Scientist: How does an antibody grip a helical surface where arginines and a lysine crowd around aromatic rings? That is the problem posed by cytochrome c oxidase assembly factor 6 from Mucorineae.

Target: MTESKPPTREERKRCWFVRDQYFGCLDKLNINDPTVVDKNPEKATECLSLKKGYEEGCMASWVEYFNKRRVLDLRQKQYLELSQQQAAK

Starting Fv, numbered sequentially along each chain: VH: QVQLKESGPGILQPSQTLSLTCSFSGFSMTGLDFEISWIRQPSGKGLEWLAHISALDQKDYNPSLKSRLKISKDTSNNQVFLKITSVDTADTATYYCVQDIKAYWGQGTSVTVSS VL: DIVLTQSPGSLAVSLGQRATISCRASESFYSAGADYLHWYQQKPGQPPKLLIYRASNRASGIPDRFSGSGSRTDFTLTINPVEADDVATYYCQQDLHDPVTFGAGTKLEIK

This is the structural model for those sequences.
């Protein structure tokens, strides 16, 4: 078995575009963790066609990476906002 | 508030290696939006894309310059580097680092290759 | 390399009038429902500033008098109405295919 080739610029752009469409849909529903949709697709019915486009348009390793990064980045954003509220004068 | 700042030698002589640093803040090198490009512009002229690096360490180079270019990153310090070997006067330009997805540009750093 | 041909090379437009700048591509850069053609504004001594991304989407903070249109190989930037602050050079760019390429630029002046 050979390793996957790195994506081309076109493949990266396509992947990031469809990722942003799906993540944008999740943002509107206030769903931070994409595994919630994996386990409970009925909670994001309007995003399912975008989810399919994202998962087909990106390498599986990139989907795994971006889903993980979404959760970590949003948790860090929430933490910084709470810290700023607690530090406010 | 995304900020990028380029630094470089200002002036160097032909045949030397140009080393450029992009220091940035307001986004993560491991985040969803990490893509950095280097673009240059000779005075009064158009824009030329040089190289790109992304979060999964994917690198792309302008084919016309690829043998002379090396892009790299330092995750610990939020820095991206570009080296250009064997410079000559045609490499005189303002050099920009750019966060690609949202198109945040640094102020640019002027580089002159003098004979 | 994808060549982007801008026209005109320069134009002078009266305040309050319409400016139209063309960008023609040597080949398409359409993918996944989007044309990867972007428009930048550059004033002397400053880096370029993104105006329009993916052919027709205004970047954050860009007034609606800037609009982009076109598809496939023919694209247009429209500035209507032109204001004094719009004196600049405008570049189109494609970033779907390596190398990323730019048009040669169009200088806009107020006459």
């Amino acid at each position: 078995m050979t390793e996957s080739k790195p994506p081309t610029r076109e493949e990266r752009k396509r992947c990031w575009f469809v990722r942003d469409q799906y993540f944008g849909c999740l943002d509107k529903l206030n769903i931070n963790d994409p595994t919630v949709v994996d386990k409970n697709p009925e909670k994001a019915t309007e995003c399912l066609s975008l989810k399919k486009g994202y998962e087909e348009g990106c390498m599986a390793s990139w989907v795994e990476y971006f889903n993980k990064r979404r959760v970590l980045d949003l948790r860090q954003k929430q933490y910084l906002e709470l810290s700023q509220q607690q530090a406010a004068k | 508030q995304v900020q990028l700042k380029e630094s470089g030698p200002g002036i160097l002589q032909p045949s030397q290696t140009l080393s450029l640093t992009c220091s940035f803040s307001g986004f993560s090198m491991t985040g969803l939006d990490f893509e950095i490009s280097w673009i240059r512009q000779p005075s009064g002229k158009g824009l030329e894309w040089l190289a790109h690096i992304s979060a999964l360490d994917q690198k792309d180079y302008n084919p016309s310059l690829k043998s002379r270019l090396k892009i790299s990153k330092d995750t610990s310090n939020n820095q991206v580097f570009l080296k250009i070997t064997s410079v000559d006067t045609a490499d005189t330009a303002t050099y920009y680092c750019v966060q690609d997805i949202k198109a945040y540009w640094g102020q640019g750093t002027s580089v002159t290759v003098s004979s | 390399d994808i060549v982007l041909t801008q026209s005109p090379g320069s134009l002078a437009v009266s305040l309050g009038q319409r400016a139209t700048i063309s960008c023609r591509a040597s080949e398409s850069f359409y993918s996944a429902g989007a044309d990867y053609l972007h428009w930048y504004q550059q004033k002397p001594g400053q880096p370029p500033k993104l105006l329009i991304y993916r052919a027709s989407n205004r970047a954050s903070g860009i007034p609606d008098r800037f609009s982009g249109s076109g598809s496939r190989t023919d694209f247009t930037l429209t500035i209507n109405p032109v204001e004094a602050d719009d004196v600049a050079t405008y570049y189109c760019q494609q970033d779907l295919h390596d190398p990323v390429t730019f048009g040669a630029g169009t200088k806009l002046e107020i006459k």

Colleague: Charges generally need partners, and rings need cover. Every structure and outcome here is a model's prediction, not an experimental finding.

Scientist: Heavy-chain Gly31 grazes the target's Arg69 and Asp73. Is Gly31→Trp an upgrade?

Colleague: Yes, a predicted upgrade, and it becomes the incumbent. The tryptophan only brushes target Tyr65 and Arg69, but heavy-chain Leu32 gains packing against Trp62 and Tyr65. Backbone hydrogen bonds rearrange too, so the benefit may come from a reseated loop.

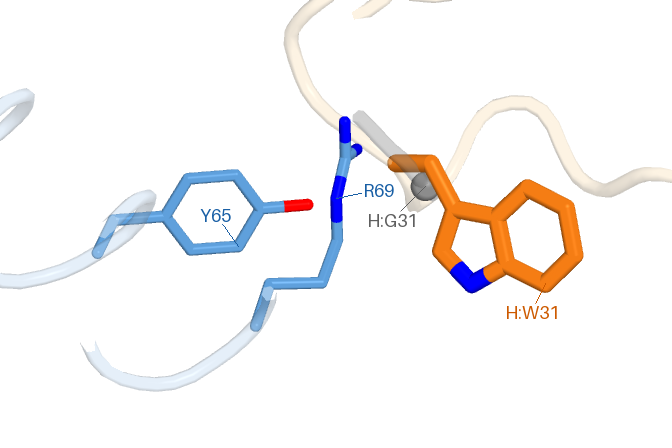
Heavy-chain Gly31→Trp near target Tyr65 and Arg69, with the old binder overlaid on the new pose (old side chain gray, new orange, target residues blue). Each close-up shows one of several predicted models, with close polar atoms joined by dashes; the discussion ignores those that don't recur across predictions.

Scientist: Heavy-chain Asp100 has no lasting contact, while light-chain Tyr36 lies against target Lys13 and hydrogen-bonds to its backbone. Which way does Asp100→Glu + Tyr36→Phe shift affinity?

Colleague: Upward, by prediction, so both carry forward. Glu100 forms salt bridges with target Arg9 and Lys13, plausibly thanks to its longer reach, and Phe36 rests on Phe17. Either mutation could be responsible.

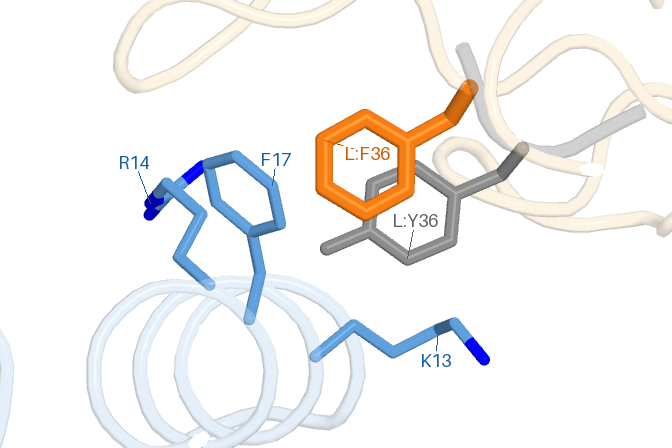
Light-chain Tyr36→Phe with target Lys13, Arg14 and Phe17.

Scientist: Light-chain Asp98 forms a salt bridge with target Arg9. Is Asp98→Trp a stronger binder, a weaker one, or no change?

Colleague: No predicted change, so the incumbent stays. The tryptophan hardly meets Arg9. Perhaps the bridge is dispensable because heavy-chain Glu100 also pairs with that arginine.

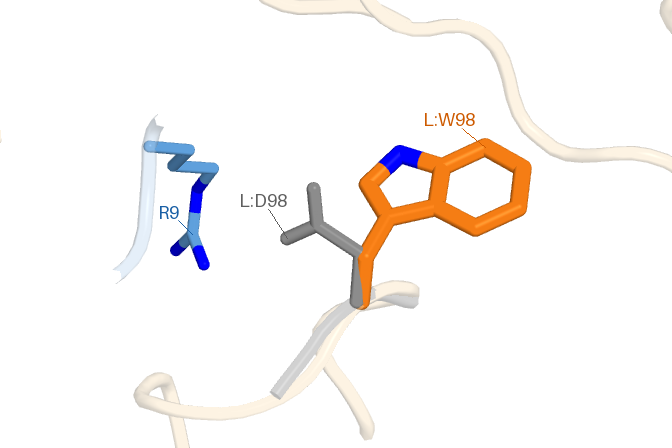
Light-chain Asp98→Trp with target Arg9.

Scientist: Light-chain Asp95 pairs with target Lys13 and makes a backbone hydrogen bond with Arg9. Is Asp95→Asn stronger or weaker?

Colleague: Neither; it is modelled about on par and isn't kept. The hydrogen bond survives while the salt bridge goes. Again, heavy-chain Glu100 may cover the loss.

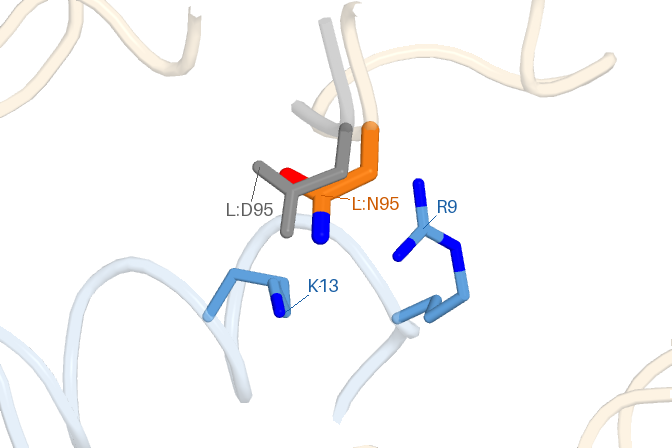
Light-chain Asp95→Asn with target Arg9 and Lys13.

Scientist: Heavy-chain Asp60 skims target Arg9 and Arg12, and light-chain Leu96 skims Arg9, Glu10 and Arg14. How would you classify Asp60→Gly + Leu96→Arg?

Colleague: As affinity-reducing in the predictions, so it is dropped. Arg96 gains a salt bridge with target Glu10, while Gly60 holds no contact. Removing an acid and adding a base may suit this positive patch poorly, though their effects can't be separated.

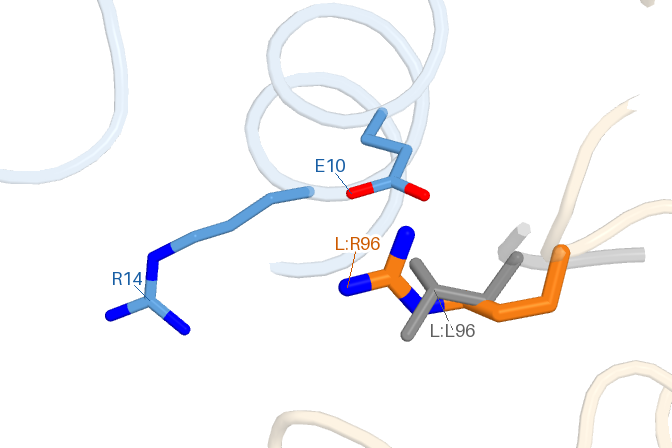
Light-chain Leu96→Arg with target Glu10 and Arg14.

Scientist: Heavy-chain Glu100 bridges target Arg9 and Lys13, and light-chain Leu96 still makes only glancing contact. Where does Glu100→Tyr + Leu96→His rank?

Colleague: Below the incumbent in predicted binding. Tyr100 just grazes Arg9, and His96 grazes Glu10, Lys13 and Arg14. Losing the glutamate's bridges is a likely cost, but the histidine may contribute.

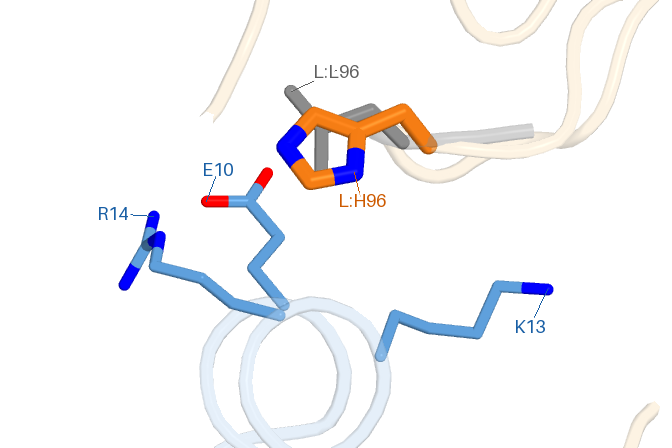
Light-chain Leu96→His with target Glu10, Lys13 and Arg14.

Scientist: Heavy-chain Ile101 leans on target Trp16. Is Ile101→Val an upgrade?

Colleague: No, it is computed as a sideways move and set aside. Valine still reaches Trp16, so the extra carbon seems unnecessary.

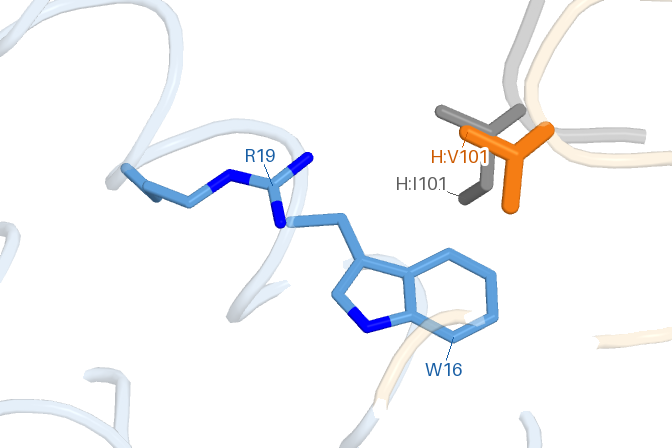
Heavy-chain Ile101→Val with target Trp16 and Arg19.

Scientist: On the light chain, Arg54 sits against target Phe17, and Leu96 brushes Arg9, Glu10 and Arg14. Which way does Arg54→Gln + Leu96→Ile move affinity?

Colleague: Neither way, by prediction, and the incumbent holds. Gln54 keeps the Phe17 contact, and Ile96 settles against Glu10 and Lys13. Packing elsewhere on Trp16 and Phe17 is lost, possibly offsetting that.

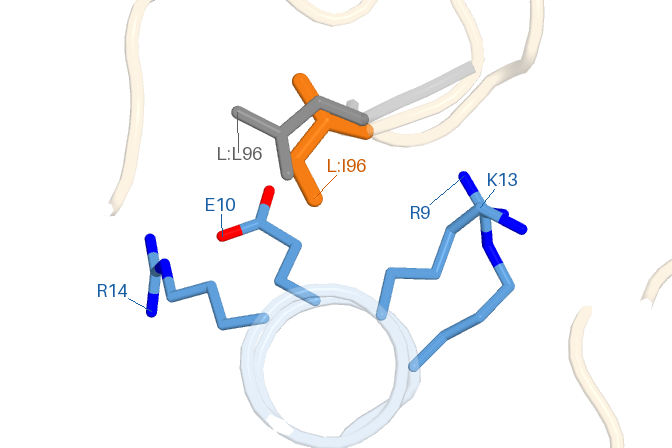
Light-chain Leu96→Ile with target Arg9, Glu10, Lys13 and Arg14.

Scientist: Heavy-chain Leu32 nestles against target Trp62, Tyr65 and Phe66, while heavy-chain Leu56 skims Trp62. Stronger, weaker or no change for Leu32→Ala + Leu56→Ile?

Colleague: No change is expected, so neither is kept. Ala32 retains Tyr65 and Phe66, and Ile56 meets Pro6. Full coverage of these rings may be unnecessary, or the mutations may compensate for each other.

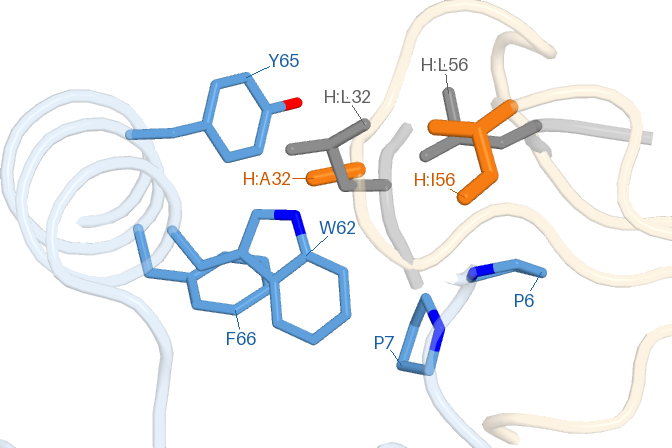
Heavy-chain Leu32→Ala + Leu56→Ile with target Pro6, Pro7, Trp62, Tyr65 and Phe66.

Scientist: Heavy-chain Asp33 pairs with target Arg19 and Arg69 and touches Trp16 and Phe66. Light-chain Phe36 rests on Phe17. Is Asp33→Asn + Phe36→Gly stronger or weaker?

Colleague: Far weaker by prediction, and discarded. No reliable bound arrangement emerges, so new contacts can't be read. The mutant removes both a charge and a ring, and either loss might be decisive.

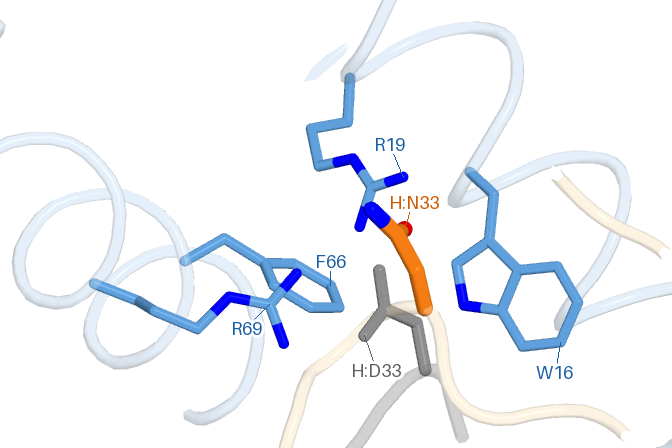
Heavy-chain Asp33→Asn, overlaid on the earlier design's pose, with target Trp16, Arg19, Phe66 and Arg69.

Scientist: Light-chain His97 touches and hydrogen-bonds to target Glu10. How would you classify His97→Tyr?

Colleague: As affinity-enhancing in the model, making it the new incumbent. Tyrosine stays against Glu10 without that bond, while light-chain Ser31 now packs against and hydrogen-bonds to Glu10. The larger ring may help the neighboring loop settle.

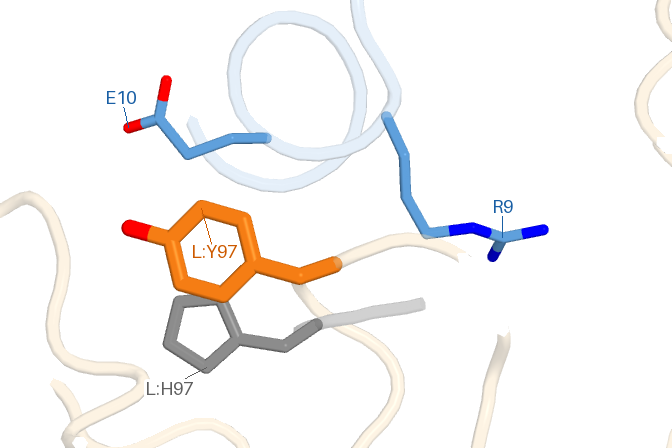
Light-chain His97→Tyr with target Arg9 and Glu10.

Scientist: In this incumbent, heavy-chain Ile101 has no persistent target contact. Where does Ile101→Gln rank?

Colleague: Level in predicted binding, so isoleucine stays. Glutamine only brushes target Trp16, Arg19 and Asp20. Together with the valine result, that suggests a tolerant position.

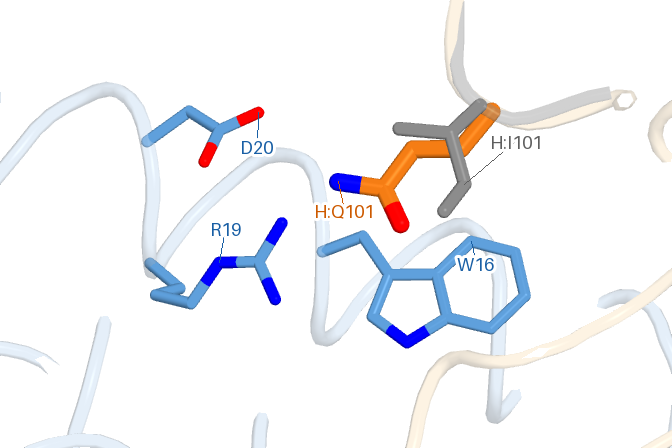
Heavy-chain Ile101→Gln with target Trp16, Arg19 and Asp20.

Scientist: Light-chain Tyr30 also lacks a lasting contact. Is Tyr30→Ser an upgrade?

Colleague: No, a sideways move by prediction, and it isn't adopted. Serine doesn't engage the target either, which probably explains the indifference.

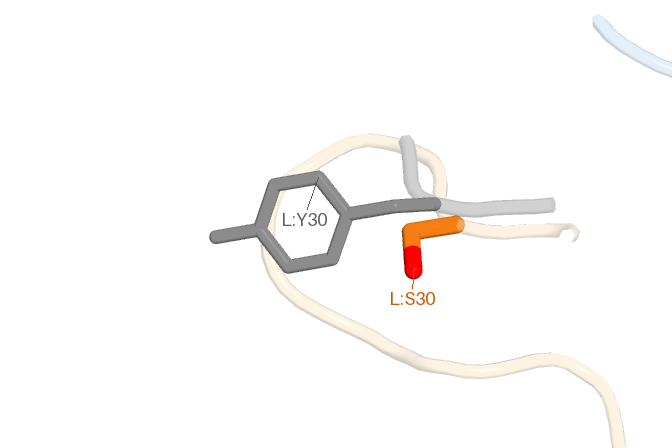
Light-chain Tyr30→Ser, with no target residue close enough to draw.

Scientist: Heavy-chain Asp33 still bridges target Arg19 and Arg69 beside Trp16 and Phe66, and light-chain Arg54 lies on Phe17. Which way does Asp33→Glu + Arg54→Leu shift affinity?

Colleague: Affinity is predicted to stay put, and so does the incumbent. Glu33 keeps both bridges and Trp16, though not Phe66, and Leu54 still covers Phe17. Charge seems to matter more than length at 33, while 54 apparently needs no charge.

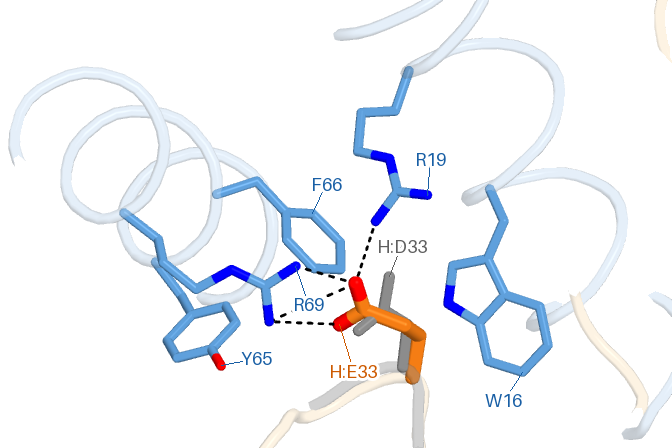
Heavy-chain Asp33→Glu with target Trp16, Arg19, Tyr65, Phe66 and Arg69.

Scientist: Light-chain Phe36 now lies against target Lys13 and Phe17. Stronger, weaker or no change for Phe36→Pro?

Colleague: A far weaker binder in the predictions, so it is rejected. Proline loses both contacts, and heavy-chain contacts with target Arg12 and Tyr65 slip too. It may distort the backbone, but its poor showing and that of the glycine-containing mutant both fit a need for a ring here.

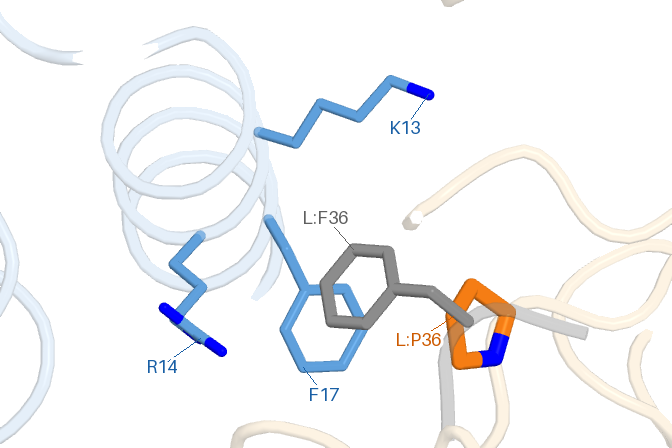
Light-chain Phe36→Pro with target Lys13, Arg14 and Phe17.

Scientist: Which design comes out best overall?

Colleague: The one with heavy-chain Gly31→Trp + Asp100→Glu and light-chain Tyr36→Phe + His97→Tyr. Its predicted binding is far better than the start's, with a confidently modelled interface.

Final sequence: VH: QVQLKESGPGILQPSQTLSLTCSFSGFSMTWLDFEISWIRQPSGKGLEWLAHISALDQKDYNPSLKSRLKISKDTSNNQVFLKITSVDTADTATYYCVQEIKAYWGQGTSVTVSS VL: DIVLTQSPGSLAVSLGQRATISCRASESFYSAGADFLHWYQQKPGQPPKLLIYRASNRASGIPDRFSGSGSRTDFTLTINPVEADDVATYYCQQDLYDPVTFGAGTKLEIK

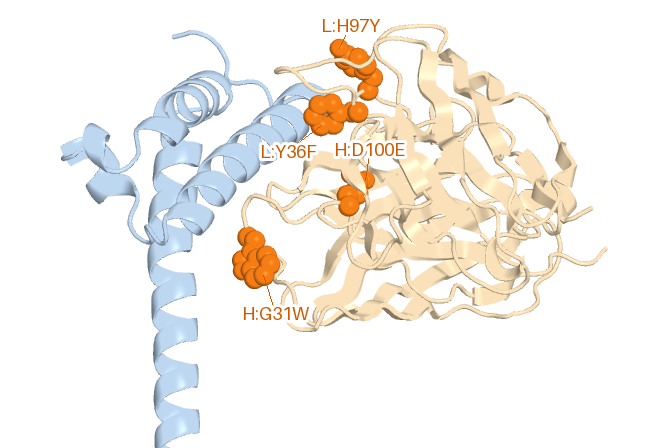
The final complex, target pale blue and binder pale orange, with side chains that differ from the start as orange spheres.

Scientist: So what does this target want from a binder?

Colleague: The predictions favor acids facing its positive charges: heavy-chain Asp or Glu at 33 for Arg19 and Arg69, and Glu100 for Arg9 and Lys13. Heavy-chain Glu35 also pairs with Arg12, though its importance is untested. They favor rings too: light-chain Phe36 against Lys13 and Phe17, light-chain Tyr97 against Glu10, and heavy-chain Trp31 by Arg69.

Light-chain 30, 54, 95 and 98 and heavy-chain 101 appear to tolerate the substitutions tried. The predictions argue against proline at light-chain 36. They also caution against glycine there, arginine or histidine at light-chain 96, and removing the acids at heavy-chain 33, 60 or 100, although those mutations appear only in pairs.